# Side-chain swaps in a nanobody designed against bacterial thioredoxin

Target, bacterial thioredoxin: MSSIVELTKDSFQEAITPDNTLIVDFWAPWCGPCRGFAPVFEQAAEQNPDVTFAKVNTDVEQELAGALGIRSIPTLMVFREQVLLFSQPGALSAGQLDELLEKIKAVDMAKVHQEIAAAQDGSEK

Starting nanobody, numbered sequentially along the chain: EVQLVESGGGLVQPGRSLTLSCAASGFDFDIYYMGWYRQAPGKQRELVAAIQFTATEYADSVKGRFTISRDNAKNSIYLQMNSLRPEDTALYYCARDVYTLGRRIAVWGQGTQVTVSS

Structure prediction before any mutation:
């Protein structure tokens, strides 16, 4: 009953903002592991109101999933300040998801943005 | 500043094992996608194995023989290479990715040579 947002190709980009943390579960109805992960994801959404939790149904959104390089499901992506910090196929346990979210929130994003800017210049090794 | 330093390369006989290490500094280690790549003479650089958080992936040519692992306390990833073949001869690189939507940005180490010959 929570605030998990369903995203489509038309709304996906809008969900990634400069001041949010967005976690996206890419799933499909036929995917058993996806259905097993759903309660874990829902509970995390209730426990982390400062994070936007979203889902993409890859059966419906095949073009979006293809554009993002989704090759297996479930796949979990985390964006913070428009940076993709995490992209991993496979379901996580509740403990693993809690740990991931703690680490995402602890990232020094000013440093991350500096690293991305430097890498685009070709100055990082 | 982000730095990656590979080690553990060398000359080994076919069928033997080697462990490569990559020491990382300058970033929070365990949420990033990190990988081992290799480049044989006259070939393009190819992914060998990658690790991010709890997931791993492997090139088909190394599945069952190579294992990637991570030690967050040491800020290091490792590549255990078993049952080595002459075809595994290459310069092996460690890399870290972080990317904006639709693009991968990599930081590379300088590489460590692995030579498999009798």
């Amino acid at each position: 009953m929570s605030s998990i947002v369903e995203l489509t190709k038309d709304s996906f980009q809008e969900a990634i903002t400069p001041d949010n943390t967005l976690i996206v579960d890419f799933w499909a109805p036929w995917c058993g592991p996806c259905r097993g992960f759903a309660p874990v994801f829902e509970q995390a959404a209730e426990q982390n109101p400062d994070v936007t939790f979203a889902k993409v149904n890859t059966d419906v959104e095949q073009e979006l999933a293809g554009a993002l390089g989704i090759r297996s499901i479930p796949t979990l992506m985390v964006f913070r300040e428009q940076v993709l910090l995490f992209s991993q196929p496979g379901a996580l346990s509740a403990g693993q998801l809690d740990e991931l979210l703690e680490k995402i929130k602890a990232v020094d994003m000013a440093k991350v943005h500096q690293e991305i800017a430097a890498a685009q210049d070709g100055s990082e090794k | 500043e982000v730095q990656l330093v590979e080690s553990g390369g060398g000359l080994v006989q076919p069928g033997r094992s080697l462990t490569l290490s990559c020491a990382a500094s300058g970033f929070d280690f365990d949420i990033y996608y990190m990988g081992w790549y290799r480049q044989a003479p006259g070939k393009q650089r190819e992914l060998v194995a990658a690790i991010q958080f709890t997931a791993t992936e492997y090139a088909d040519s190394v599945k069952g023989r190579f294992t990637i692992s991570r030690d967050n306390a040491k800020n290091s990833i490792y590549l255990q290479m078993n049952s080595l073949r002459p075809e595994d001869t290459a310069l092996y690189y460690c890399a870290r990715d972080v990317y904006t939507l639709g693009r991968r940005i990599a930081v590379w180490g300088q590489g460590t040579q692995v030579t498999v010959s009798s």

All structures and effects on binding are computed predictions, and none has been tested by experiment.

## 1. D28L/D30P/Y32H

In the starting nanobody, D30 forms a salt bridge with target K103, which D28 grazes, while Y32 brushes target L85, V107 and V112. The variant is disfavored by the calculation, leaving the starting design as the current lead. Its binding position is uncertain, though losing the charge pair is a plausible cost.

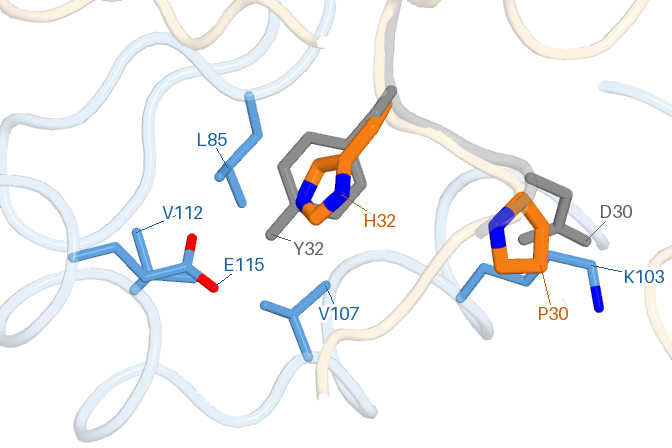
D30P/Y32H, with old side chains in gray, new ones in orange, and target residues including L85, K103 and V107 in blue. Only one of the repeated predictions is pictured each time, with dashes for its possible hydrogen bonds; only those that persist from model to model count as bonds in the text.

## 2. Q52W/F53Y

In CDR2, Q52 hydrogen-bonds to the backbone of target L85 and touches F86, while binder F53 rests against target F86, L92, Q96, E99 and L100. These swaps are expected to hurt. No reliable complex emerges, but the added bulk and tyrosine's hydroxyl may fit this partly nonpolar patch poorly.

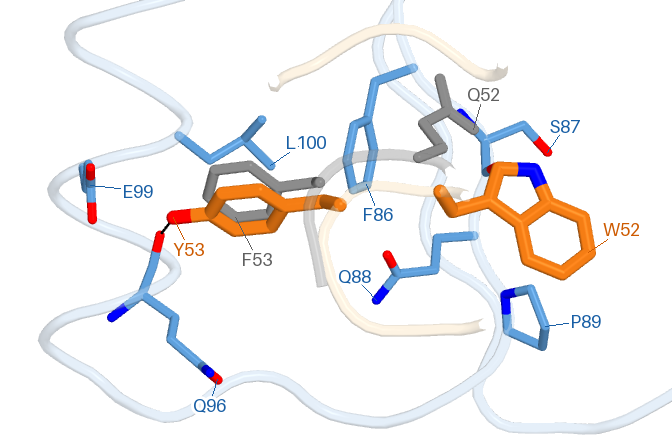
Q52W/F53Y with target F86, Q88, Q96 and L100.

## 3. Q52N/F53I

This variant shortens Q52, the partner of the target L85 backbone, and replaces the F53 ring beside target F86 with a branched chain. The calculation strongly disfavors it. Its placement is unresolved; asparagine may fall short of the backbone, and isoleucine may cover less surface.

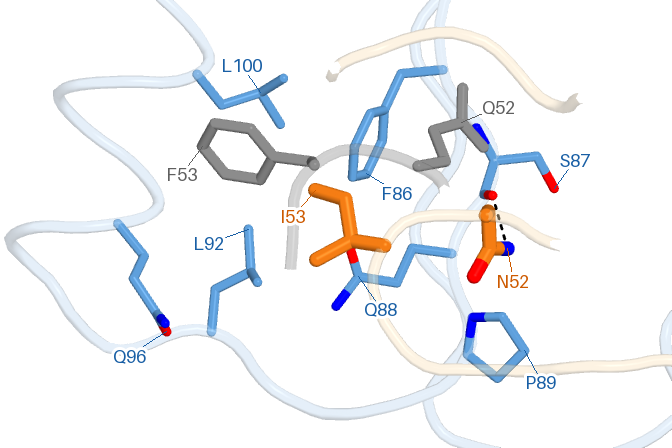
Q52N/F53I with target F86, Q88, L92 and L100.

## 4. I31L/F53L

Leucine replaces both I31, which touches target K103 and I104, and F53, which lies against target F86 and L100. The pair is expected to hurt considerably, and the new contacts cannot be assigned. Both positions stay nonpolar, suggesting that shape matters as well as hydrophobicity.

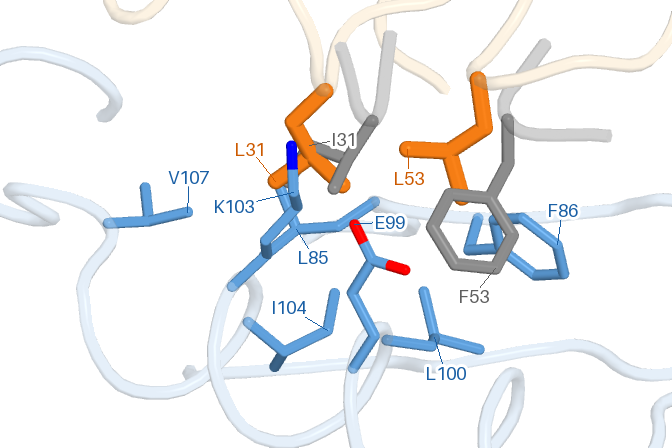
I31L/F53L with target F86, L100, K103 and I104.

## 5. F53Q/V107E

An amide takes the place of the F53 ring at target F86 and L92, and binder V107, which has no steady contact, becomes acidic. This variant is heavily disfavored. The model finds no dependable arrangement, perhaps because glutamine is a poor partner for nonpolar side chains.

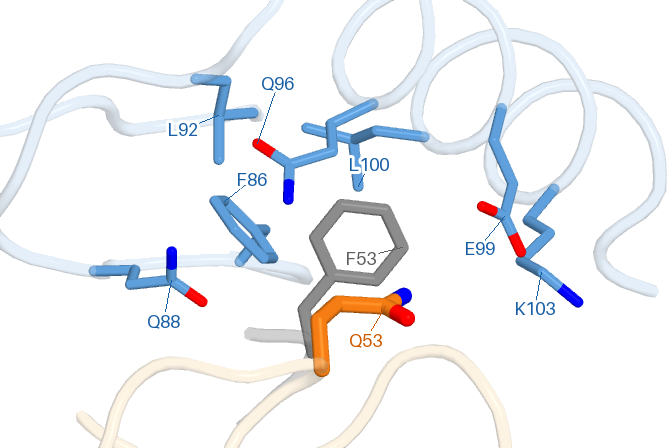
F53Q laid onto the earlier design's pose, with target F86, L92 and L100.

## 6. Y32W/Q52I/F53Q

Binder Y32 lightly meets target L85, Q52 bonds to that residue's backbone, and F53 covers the patch around target F86. Swapping all three is expected to hurt badly. The geometry is uncertain, but isoleucine cannot make a side-chain hydrogen bond, and losing the ring at 53 probably adds to the cost.

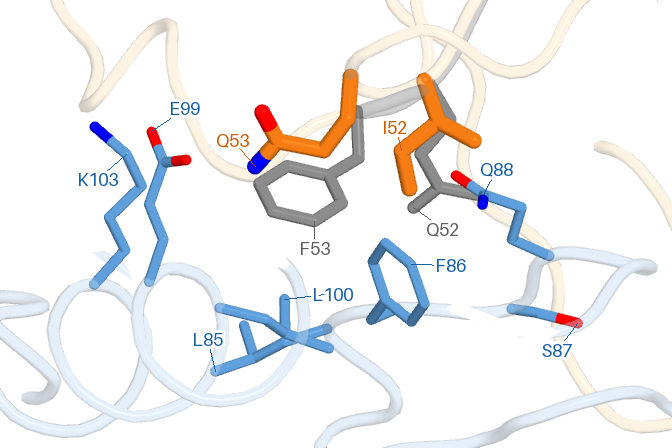
Q52I/F53Q laid onto the earlier design's pose, with target L85, F86 and L100.

## 7. F53T/V107Y

Binder F53, which reaches target F86, L92 and L100, becomes threonine, and the noncontacting binder V107 becomes tyrosine. The result is strongly disfavored, with no trustworthy placement. Threonine is probably too small and polar to stand in for the ring, although the two swaps are not separated.

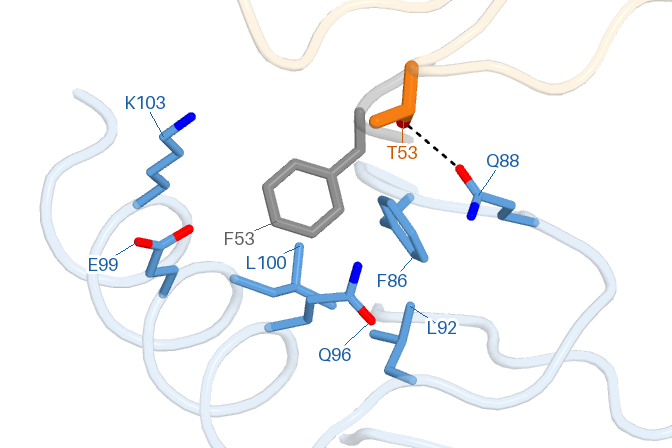
F53T with target F86, L92, Q96 and L100.

## 8. Q52N/T54Y

Binder Q52 bonds to the target L85 backbone, while T54 hydrogen-bonds to target Q88 and touches Q96. The calculation sharply disfavors this pair. Its contacts are unresolved, but since F53 is retained, the polar residues flanking the ring appear to matter too.

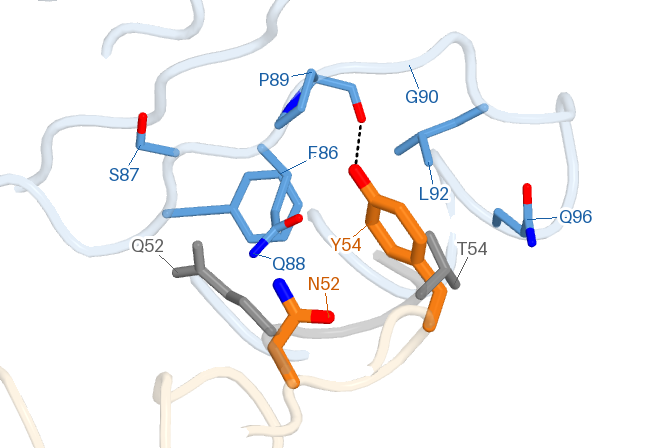
Q52N/T54Y with target F86, Q88 and Q96.

## 9. Y32F/V98I/Y99R

Binder Y32 skims target L85, V107 and V112, and V98 skims target L84, L85 and I116. Binder Y99 lies against target L84, their backbones hydrogen-bonded. The variant is strongly favored and becomes the current lead.

F32 now rests on target L85 and V107, I98 engages target V112, E115 and I116, and R99 preserves the L84 interactions. Elsewhere, binder D28 gains target V107 and the D108 backbone, and I31 reaches target L100. Closer nonpolar packing is a likely explanation, though no single swap can take the credit.

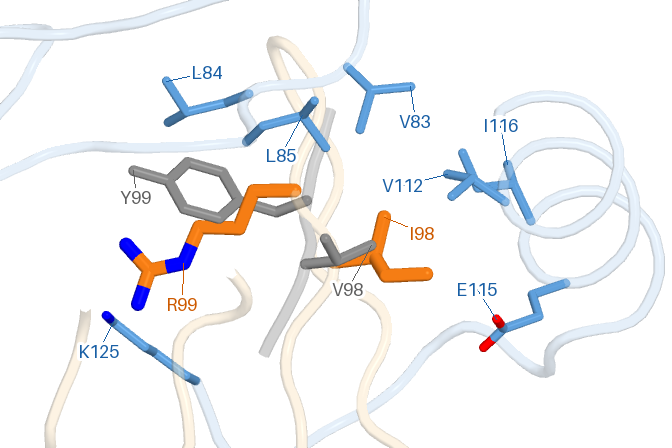
V98I/Y99R with target L84, V112, E115 and I116.

## 10. F32A/A106T

In the current lead, F32 contacts target L85 and V107, and A106 just reaches target S123. The swaps are expected to help, and both are carried forward. Neither new residue has a steady contact. Binder I31 exchanges target L100 for I104, and I98 loses target V112, so the contacts do not readily explain the gain.

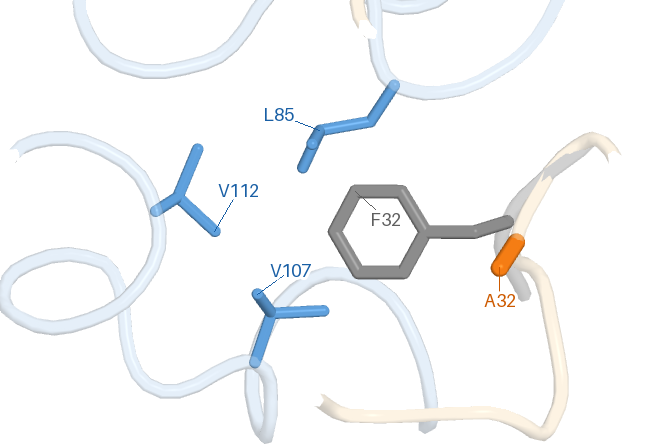
F32A with target L85, V107 and V112.

## 11. I98W/I105V

Binder I98 sits against target E115 and I116, and I105 against I116 and A119 of the same helix. This variant is strongly disfavored. W98 adds target L85 and V112 and a hydrogen bond to E115, but V105 scarcely reaches its partners, and binder L101 loses target Q13. The large ring may disturb CDR3 while valine leaves the helix less covered.

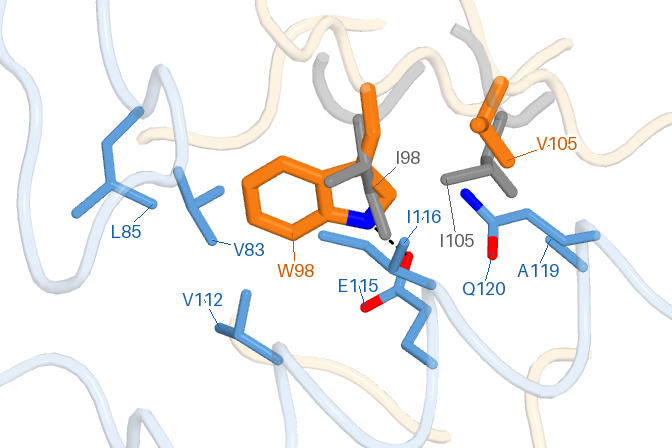
I98W/I105V with target L85, E115, I116 and A119.

## 12. F53V/R99N/L101I

Binder F53 covers the target F86 patch, R99 pairs with target L84, and L101 touches target Q13, I16 and F79. Together the swaps are expected to hurt greatly. N99 keeps the L84 interactions, but V53 retains only F86 and I101 loses F79. The backbone bonds from binder T54 and A55 to target Q88 also vanish, suggesting that the ring helps seat CDR2.

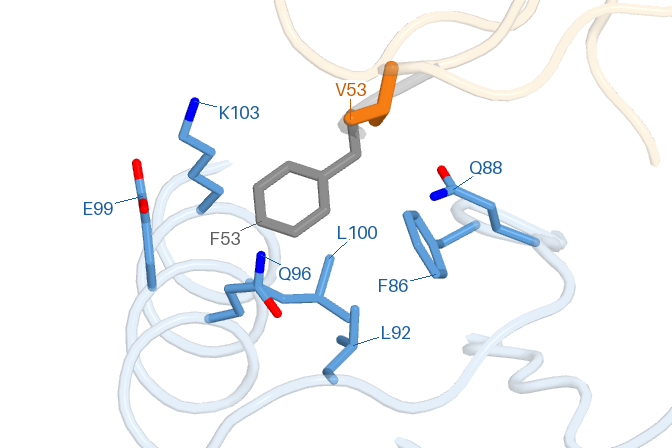
F53V with target F86, Q88, L92 and L100.

## 13. F29V/D97T

Neither binder F29 nor D97 touches the target consistently. The calculation favors the variant, which becomes the current lead. The new residues also lack steady contacts, and binder D28 loses its hold on target V107 and D108. The contacts do not account for the improvement; an effect on loop shape is possible.

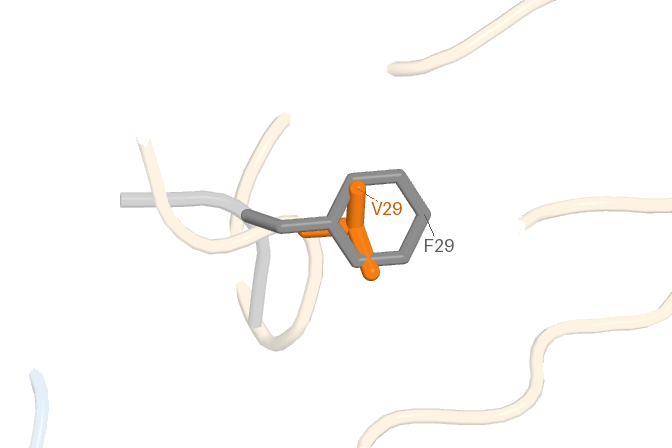
F29V, with no target residue close enough to be drawn.

## 14. R96A/L101K/R103S

Binder R96 and R103 form salt bridges with target E115 and E124, respectively, and L101 meets target Q13, I16 and F79. The combination is heavily disfavored. Both bridges disappear, and K101 keeps only I16. Lost charge pairing and a charge introduced at a largely nonpolar site could each contribute.

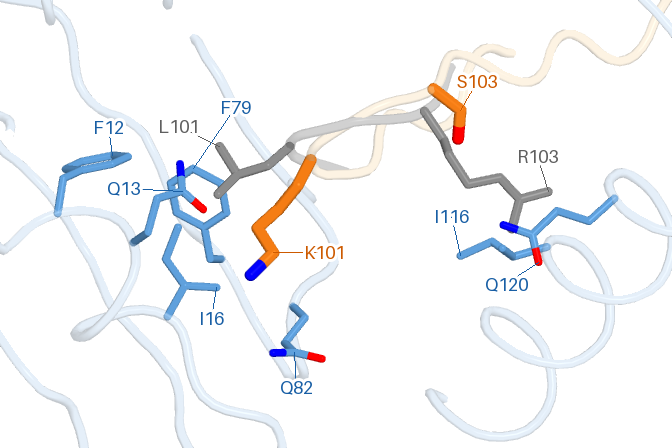
L101K/R103S with target Q13, I16, F79 and Q120.

## 15. I31L/R99Y/R103S

Binder I31 touches target K103 and I104, R99 lies along target L84, and R103 pairs with target E124. These swaps are expected to hurt. L31 adds target L100 and Y99 maintains the L84 interactions, but S103 only brushes target Q120, and binder T100 loses target V83. The missing E124 salt bridge is a plausible cause.

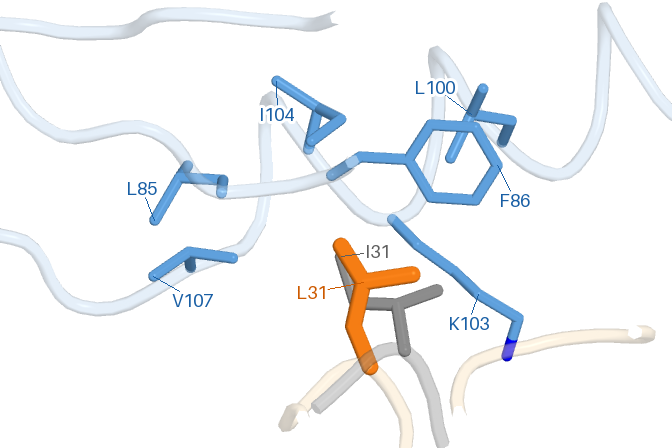
I31L with target L100, K103 and I104.

## 16. I31H/A55H

Histidine replaces I31, beside target K103 and I104, and A55, whose backbone bonds to target Q88. The calculation strongly disfavors the change. H31 contacts target V107 instead, H55 touches Q88 without the hydrogen bond, and binder D30 loses its bridge to target K103. The bulkier, more polar rings may unseat both loops, despite a new bridge from binder D28 to target K111.

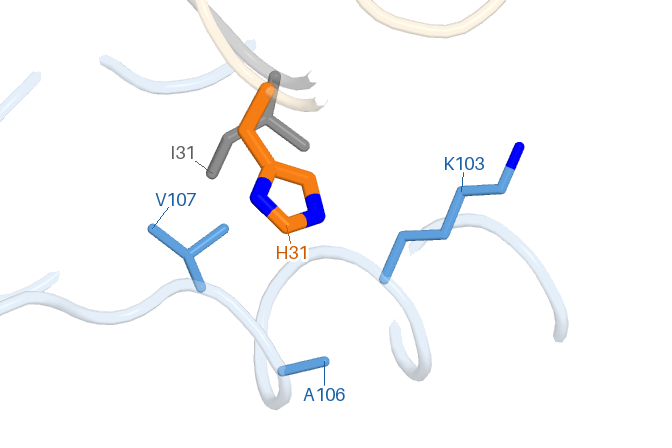
I31H, with the old binder laid onto the new pose, near target K103, A106 and V107.

## 17. R99G/T106A

Binder R99 both touches target L84 and bonds to its backbone, whereas T106 has no steady partner. The calculation is essentially indifferent, and the current lead stays. G99 keeps the backbone bond, while binder I98 shifts from target E115 and I116 to V83 and V112. Position 99 may therefore work mainly through its backbone.

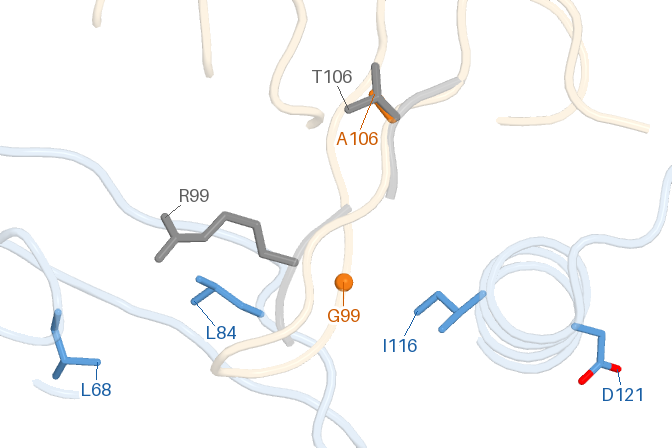
R99G/T106A with target L68, L84, I116 and D121.

## 18. A55S/I98Q/L101S

Binder A55 bonds to target Q88, I98 rests on target E115 and I116, and L101 contacts target Q13, I16 and F79. Making all three polar is expected to hurt severely. S55 touches Q88 but loses the backbone bond, and Q98 and S101 make only glancing contacts. Lost nonpolar packing in CDR3 probably contributes.

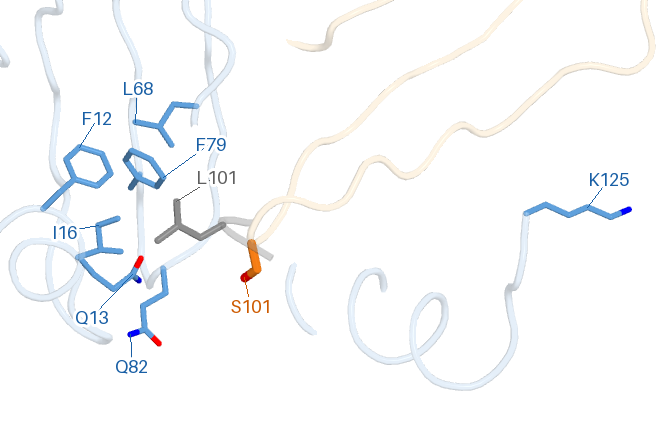
L101S with target Q13, I16, F79 and Q82.

## The final design and what the predictions favor

The best design overall is variant 13, which carries F29V/Y32A/D97T/V98I/Y99R/A106T. It is strongly favored over the start, and its interface is modeled with confidence.

Final nanobody: EVQLVESGGGLVQPGRSLTLSCAASGFDVDIAYMGWYRQAPGKQRELVAAIQFTATEYADSVKGRFTISRDNAKNSIYLQMNSLRPEDTALYYCARTIRTLGRRITVWGQGTQVTVSS

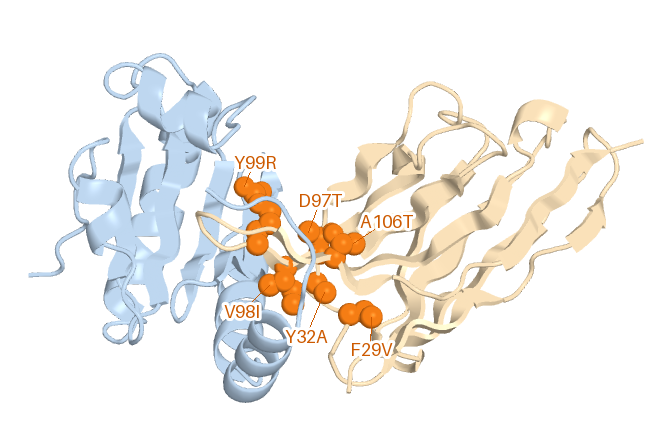
The whole final complex, with the target in pale blue, the binder in pale orange, and side chains that differ from the start as orange spheres.

In CDR2, the predictions favor phenylalanine at 53 against target F86, L92 and L100. Around it, Q52 bonds to the backbone of target L85 and S87, and the small T54 and A55 bond to target Q88. In CDR1, they favor a nonpolar I31 beside target K103 and I104, while position 32 needs no aromatic ring.

In CDR3, medium-sized aliphatic side chains are preferred: I98 and I105 on the target helix around I116, and L101 at target I16 and F79. Position 99 keeps its backbone bond to target L84 with varied side chains. The favored designs also match charges, with binder D30, R96 and R103 of the final design facing target K103, E115 and E124, respectively.

Because every variant combines swaps, these preferences are inferences. On that basis, the predictions argue against replacing F53, disturbing the hydrogen bonds around it, removing the salt bridges, putting tryptophan at 98, or placing polar side chains at binder positions 31, 98 and 101.